# Fitting a helical minibinder to an HxlR-type protein

How does a small protein grip a surface where acids, bases and greasy side chains lie close together? A charge that suits one neighbour may repel the next, and any polar group that loses its water needs a new partner. That is the problem posed by this site on an HTH hxlR-type domain-containing protein from Bacteroidota, where helices, loops and strands all contribute.

Target sequence, which may be one domain of the protein: MSKKKLNSTNTLNEYYLDERCTLNKVLRIVGKRWVSEILVLVKEDVSRFSNLKECLNGISDNVLSNVLNELVTAQLIEKEIFKEVPIRVEYRITASGLELVEVLHELCNWGKKNIPYEIRIQPILRNKSS

Starting minibinder, 75 residues long: SDIMVETAILINKVEKEMREGKKVKKYLKRFERLDRDLRKLMKKAKKEGNEDDYQRQSSLYKQLLKVMKEVKASN

Structure prediction before any mutation:
């Protein structure tokens, strides 16, 4: 192993890219519509697809399914399948998901303290697919 | 609303306990309160012309009534 490679400009660039890439990935997950609401509902044991849909005003089946799959892939929730007739599917929050909910709570507290009231009450522009 | 979430949670909990063979009549008063609260929400949604809210609330209310009937019929 060369000492130049350990201390090169490429190593410093890789560090900055890794930190930016991680933050951007986190923001892409939590910045998608419905993600925070679904995480909170699953944390509170609203565990079935149909009940999640009933609690989420205006969400389509496709959007809900896609968000749930993304959260499972990110290991923020887990999907349990009970082999009954009919098959029962439930979602549960993971330890990682619980930690993220706490981070989102603190972010919300920061926003209440630091974002001007006039901005906080403005409607959020939304994607039609959401 | 908190009422929709509370109802969904109670339904899931009670259905699980019934599958496990547990006695569930102890939940009947909580179901009766949620029955009243959901009916108030549905009346408000209908009066305000909020069809999306009414349909979601009605869907959950039908599920509530089904589970309440099973609870009343249980040991």
């Amino acid at each position: 192993m060369s000492k130049k490679k350990l201390n090169s400009t490429n190593t410093l660039n890789e560090y900055y890219l890794d930190e930016r890439c991680t933050l951007n990935k986190v923001l892409r997950i939590v910045g998608k519509r419905w993600v925070s609401e679904i995480l909170v509902l699953v944390k509170e044991d609203v565990s079935r697809f149909s009940n999640l849909k009933e609690c989420l005003n205006g969400i389509s089946d496709n959007v809900l399914s896609n968000v749930l799959n993304e959260l499972v892939t990110a290991q923020l929730i887990e999907k349990e399948i009970f082999k009954e007739v009919p098959i029962r599917v439930e979602y549960r929050i993971t330890a990682s998901g619980l930690e993220l909910v706490e981070v989102l709570h603190e972010l919300c507290n920061w926003g209440k303290k630091n974002i001007p009231y006039e901005i906080r009450i403005q409607p959020i522009l939304r994607n039609k697919s959401s | 609303s908190d009422i929709m979430v509370e109802t969904a949670i109670l339904i899931n909990k009670v259905e699980k306990e019934m599958r496990e063979g547990k006695k569930v009549k102890k939940y009947l008063k909580r179901f009766e309160r949620l029955d009243r609260d959901l009916r108030k929400l549905m009346k408000k949604a209908k009066k305000e012309g909020n069809e999306d809210d009414y349909q979601r609330q009605s869907s959950l209310y039908k599920q509530l009534l089904k589970v309440m009937k099973e609870v009343k019929a249980s040991n």

Every structure described here, and every gain, loss or lack of change, is a computational estimate rather than a measurement. Each mutant is compared with the parent, meaning the best design so far, and mutations are always in the binder. At the start, its helix 1 lies across the target's Leu41, Val46 and their polar neighbours, while its helix 3 meets the target around Glu54.

## Helix 1 and the target's loops

What happens when Asn12→Gln and Arg19→Lys are made together in helix 1?

Result: The pair is predicted to be damaging. In the parent, Asn12 hydrogen-bonds to the target's Ser47, and Arg19 rests against the target's Arg88. Both mutations keep the general chemistry while altering reach or shape, yet the mutant has no reliably modelled position on the target. This comparison cannot divide the blame.

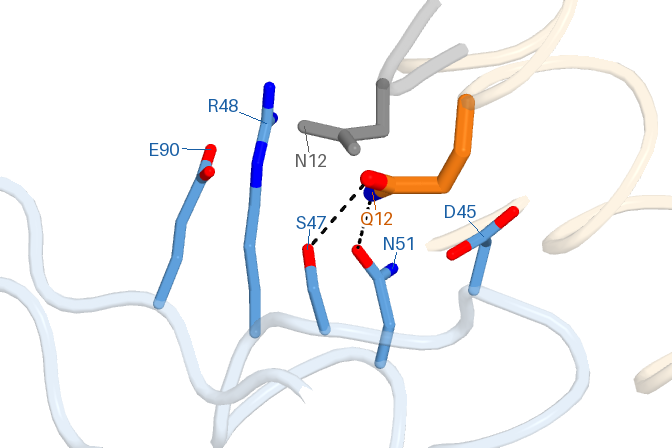
Asn12→Gln, with the old side chain in gray, the new one in orange and target residues, including Ser47, Arg48 and Asn51, in blue. Here and below, any dashes link polar atoms that lie close in one sampled model; a bond that most other predictions lack is treated as absent in the text.

How does the short, neutral side chain of Arg19→Thr fare?

Result: This mutation is predicted to be damaging. Arg19 sits near the target's Arg48 and Arg88, so removing its charge might have eased repulsion. Instead, no dependable complex emerges. Arginines can stack their flat ends despite sharing a charge, and the contact with Arg88 may be worth more than the repulsion costs.

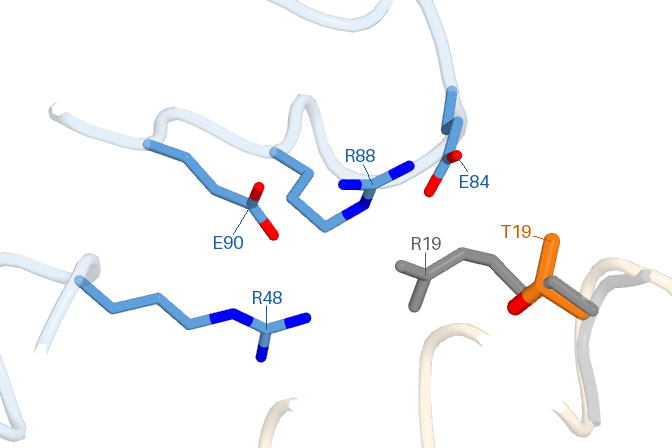
Arg19→Thr beside the target's Arg48, Glu84, Arg88 and Glu90.

What do two aromatic rings, Val5→Phe and Glu15→Trp, do for helix 1?

Result: Together they are predicted to be damaging. Val5 fits against the target's Leu41 and Cys55, while Glu15 forms a salt bridge, a pairing of opposite charges, with the target's Arg48. The mutant's placement is uncertain. Crowding at the hydrophobic patch and loss of the charge pair are both plausible causes.

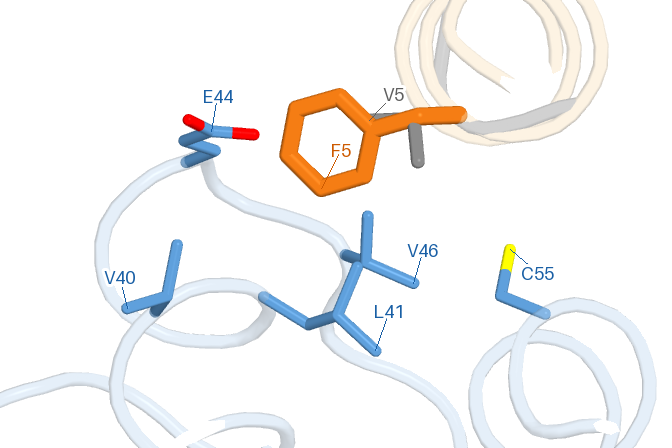
Val5→Phe near the target's Leu41, Val46 and Cys55.

What about Ile9→Glu in helix 1 with Asp53→Leu in helix 3?

Result: The prediction is that this mutant is damaging. Ile9 lies against the target's Glu44 and Val46, whereas Asp53 only grazes the target's Asn57. No trustworthy new contacts are available, but glutamate would bring negative charge toward the target's acidic Glu44 and Asp45. The leucine's role remains unknown.

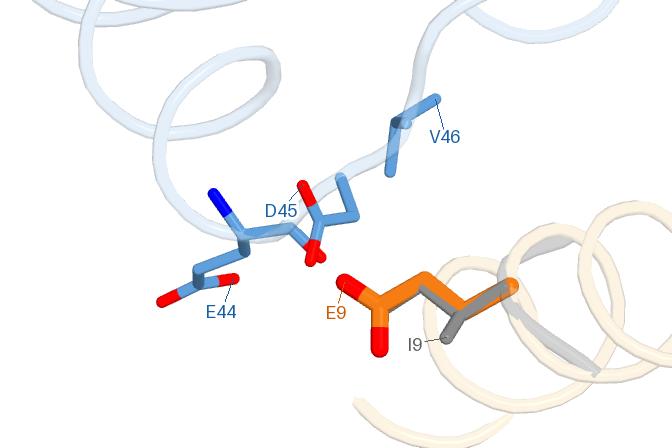
Ile9→Glu facing the target's Glu44, Asp45 and Val46.

And if the same positions receive Ile9→Trp and Asp53→Asn?

Result: This combination is also predicted to be damaging. The parent's contacts from Ile9 to the target's Glu44 and Val46 give way to an unresolved interface. Tryptophan may be too large for the space between helix and target, although the asparagine cannot be cleared.

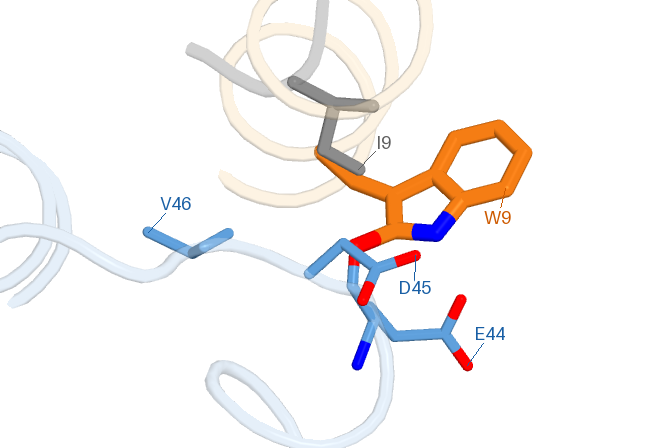
Ile9→Trp next to the target's Glu44, Asp45 and Val46.

How does helix 1 respond to Asn12→Tyr alone?

Result: Tyrosine is predicted to be damaging. The small amide that hydrogen-bonds to the target's Ser47 is gone, and the binder cannot be placed with confidence. Tyrosine can form hydrogen bonds too, but its hydroxyl sits beyond a rigid ring and probably overshoots this loop.

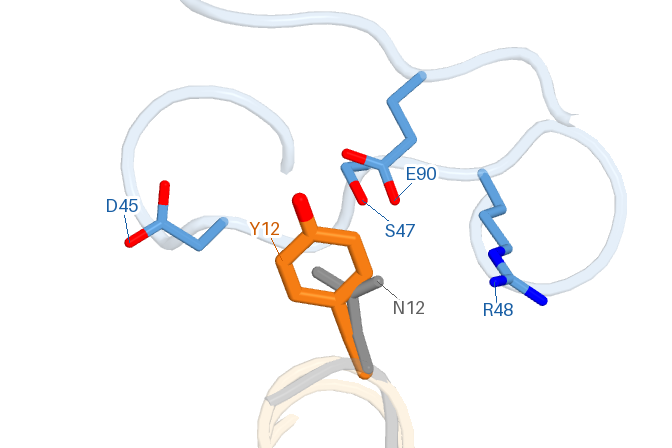
Asn12→Tyr among the target's Asp45, Ser47, Arg48 and Glu90.

## The polar contacts of helices 3 and 1

What is the effect of Arg56→Thr in helix 3?

Result: The effect is predicted to be damaging. Arg56 hydrogen-bonds to the backbone of the target's Glu54 and lies along both that residue and the target's Asn57. The mutant yields no clear bound arrangement. Threonine is probably too short to make those contacts, and its branched side chain is also less suited to a helix.

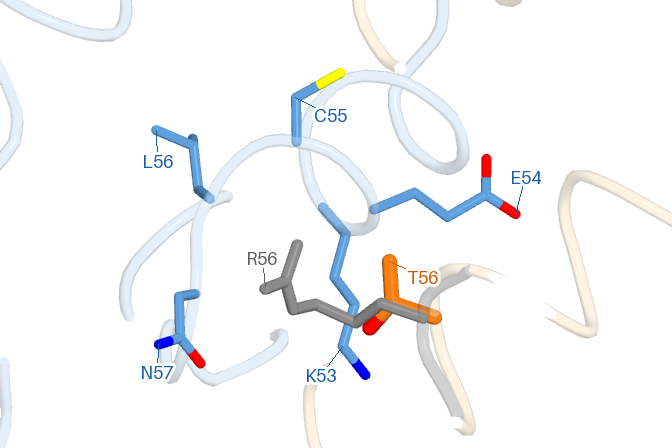
Arg56→Thr beside the target's Lys53, Glu54 and Asn57.

Back in helix 1, what does Arg19→Lys do by itself?

Result: On its own, it is predicted to be damaging. Lysine keeps the positive charge near the target's Arg48 and Arg88 but lacks arginine's broad, flat end, and no convincing complex forms in the model. Charge alone therefore seems insufficient here. This mutation could also account for the first mutant's result, leaving the effect of Asn12→Gln open.

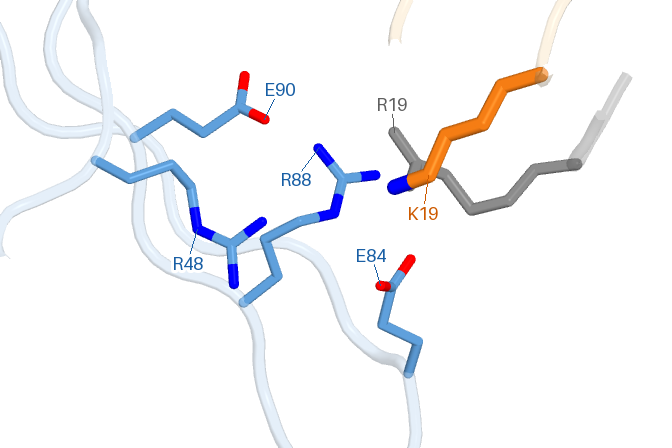
Arg19→Lys near the target's Arg48, Glu84, Arg88 and Glu90.

What follows from adding positive charge through Asn12→Arg and, in helix 2, Glu32→Lys?

Result: The two are predicted to be damaging in combination. Asn12 has its hydrogen bond to the target's Ser47 in the parent, while Glu32 makes no lasting contact. Where the mutant sits is unclear. A long cation near the target's Arg48 is the natural suspect, but an indirect effect from helix 2 is possible.

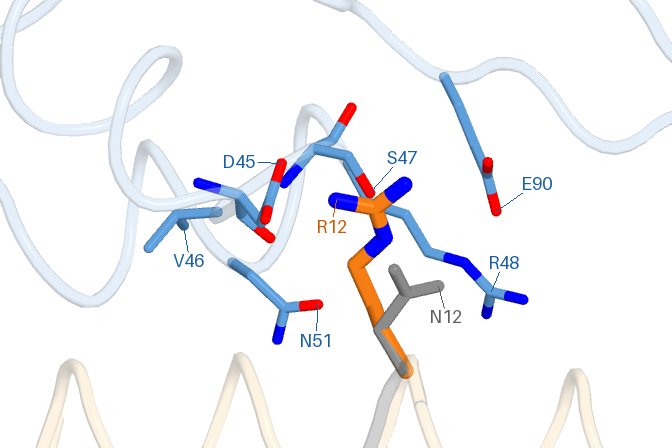
Asn12→Arg with the target's Ser47, Arg48 and Asn51.

## Facing the target's acidic residues

How does Ile9→Gly in helix 1 fare alongside Ser59→Arg in helix 3?

Result: This mutant is predicted to be strongly advantageous, and it becomes the parent. Where Ile9 pressed against the target's Glu44 and Val46, Gly9 only skims the surface. Arg59 replaces serine's hydrogen bond to the target's Glu54 with a salt bridge.

Other contacts shift too. The binder's Val5 now reaches the target's Glu44, and its Asn12 gains hydrogen bonds to the target backbone at Ser47 and Arg48, while its Leu60 loses contact with the target's Glu54. Glycine usually destabilizes a helix, but here it may let helix 1 settle closer as the new charge pair secures helix 3. Neither mutation is tested alone, so the credit belongs to the pair.

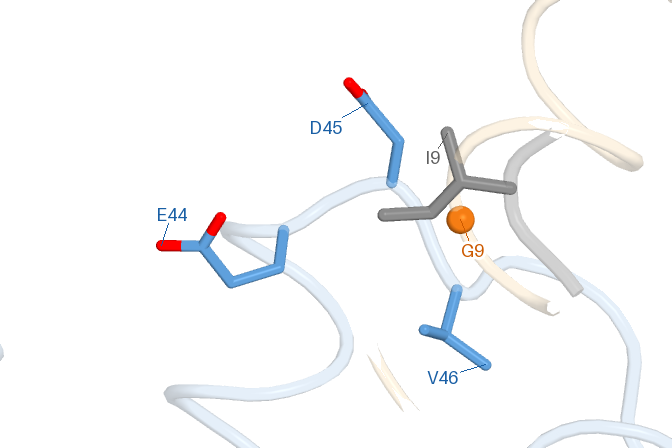
Ile9→Gly opposite the target's Glu44, Asp45 and Val46.

Does exchanging one base for another in helix 1, Lys16→Arg, matter?

Result: The exchange is predicted to be advantageous and is carried forward in the new parent. Lys16 sat close to a like charge, the target's Arg92, whereas Arg16 makes a salt bridge with the target's Glu90. Net charge is unchanged, so the gain probably comes from geometry: arginine reaches slightly farther, and its end group pairs well with a carboxylate.

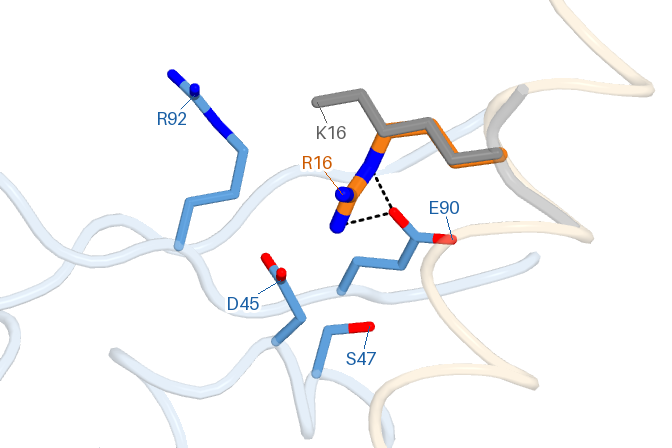
Lys16→Arg near the target's Asp45, Ser47, Glu90 and Arg92.

What does Gly9→Phe do in this parent?

Result: It is predicted to be severely damaging. Gly9 brushes the target's Glu44, Asp45 and Val46, and with phenylalanine in its place the model loses a well-defined interface. The ring probably blocks the close approach that glycine allows.

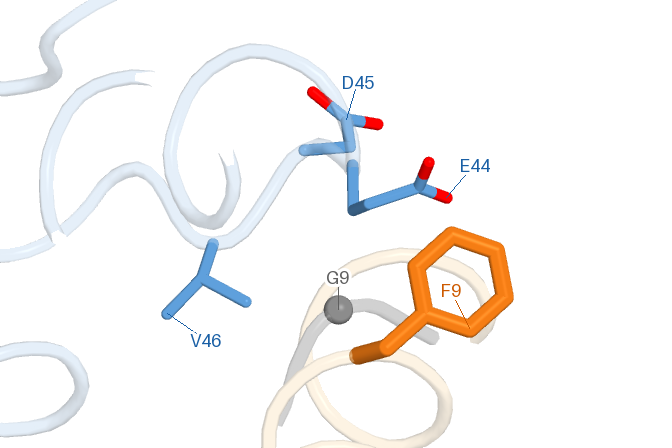
Gly9→Phe beside the target's Glu44, Asp45 and Val46.

What happens with Arg16→Ala in helix 1 and Arg56→Tyr in helix 3?

Result: A strongly damaging effect is predicted. Alanine cannot keep the salt bridge to the target's Glu90, and tyrosine is unlikely to reproduce arginine's hold on the target's Glu54 backbone and Asn57. No reliable binding geometry remains. Earlier single mutants favor arginine at each position, so both changes may contribute.

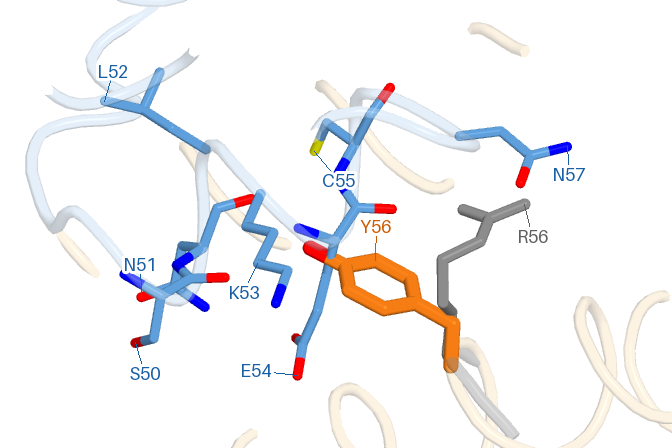
Arg56→Tyr with the target's Asn51, Glu54 and Asn57.

## Around the target's Val46 and Asn51

How do Asn12→Gln and Arg19→Ile work together in helix 1?

Result: They are predicted to be highly damaging. In this parent, Asn12 hydrogen-bonds to the target's Asn51 and to its backbone at Ser47 and Arg48. Gln12 touches all of these and the target's Val46, but hydrogen-bonds only to Ser47.

Arg19 by now has a salt bridge to the target's Glu84 and still leans on its Arg88. Ile19 loses the bridge and scarcely reaches Arg88. Elsewhere, the binder's Val5 regains the target's Cys55, and its Glu15 pairs again with the target's Arg48. These gains apparently cannot replace the lost polar contacts, though the cost of each mutation is unknown.

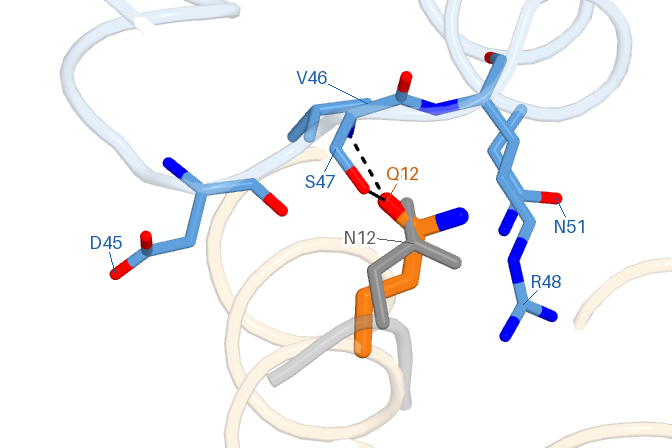
Asn12→Gln among the target's Val46, Ser47, Arg48 and Asn51.

What about a modest hydrophobic side chain in helix 1, Gly9→Val?

Result: Valine is predicted to be strongly damaging. It turns glycine's faint contacts into packing against the target's Asp45, but the binder's Val5 loses the target's Leu41 and Glu44. The binder's Asn12 also shifts a hydrogen bond from the backbone of the target's Ser47 to its side chain, and Glu15 recovers its salt bridge to the target's Arg48. Even a small branched side chain seems to push helix 1 out of position.

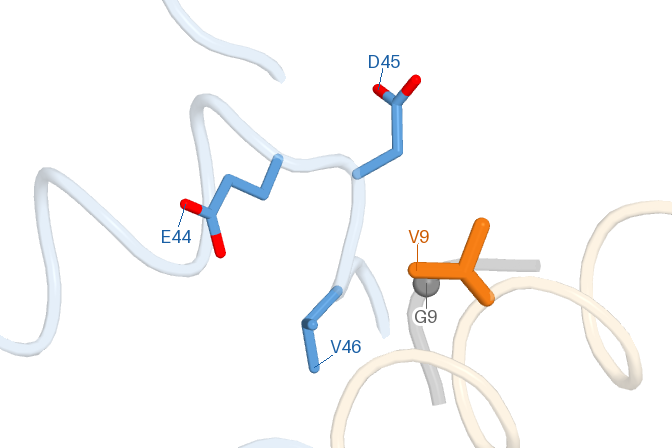
Gly9→Val facing the target's Glu44, Asp45 and Val46.

How does helix 3 respond to Leu60→Phe?

Result: The larger side chain is predicted to be very damaging. Leu60 hardly meets the target's Asn51, whereas Phe60 lies against its Asn51, Glu54 and Cys55, and the binder's Asn12 adds a hydrogen bond to the target's Ser47. However, the binder's Met4 and Arg56 both stop packing against Glu54. The ring may win its contacts by displacing more useful ones.

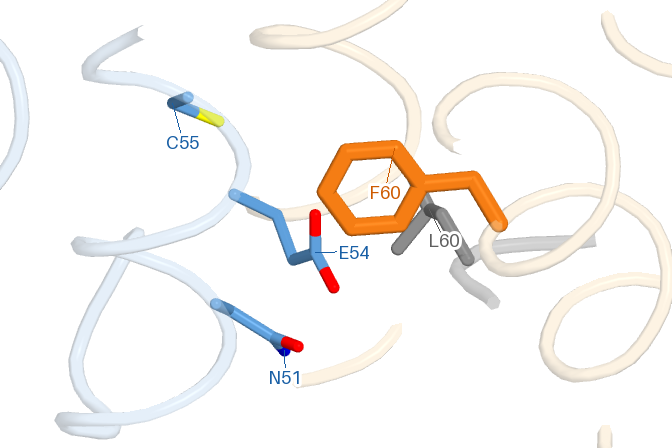
Leu60→Phe beside the target's Asn51, Glu54 and Cys55.

## The whole interface

The best design of the series carries Ile9→Gly, Lys16→Arg and Ser59→Arg. It ranks far above the start in the predictions, and its interface is modelled with confidence.

Final sequence: SDIMVETAGLINKVEREMREGKKVKKYLKRFERLDRDLRKLMKKAKKEGNEDDYQRQSRLYKQLLKVMKEVKASN

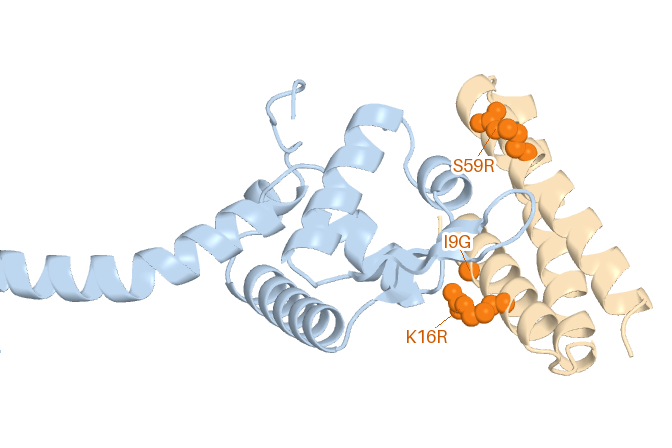
The final complex, with the target in pale blue, the binder in pale orange and the side chains that differ from the start as orange spheres.

The predictions favor a helix 1 that lies close to the target. Its Met4, Val5 and Ala8 supply nonpolar packing, with Met4 on the target's Glu54, Val5 on its Leu41 and Glu44, and Ala8 on its Val46. Glycine at binder position 9 appears to leave room for this fit, and the short amide of Asn12 links to the target's loop backbone and Asn51. The binder's Gln63 hydrogen-bonds to Asn51 as well.

Around these contacts, the predictions favor arginine: at binder position 16 for the target's Glu90, at 19 for its Glu84 and Arg88, and at 56 and 59 for the backbone and side chain of its Glu54. The evidence for Arg59 comes only from a paired mutation.

They argue against valine or a ring at position 9, longer side chains at 12 (where only tyrosine is tested alone), lysine at 16 or 19, threonine at 19 or 56, and phenylalanine at 60. On this target, a newly modelled contact is best judged by what it does to the rest of the interface.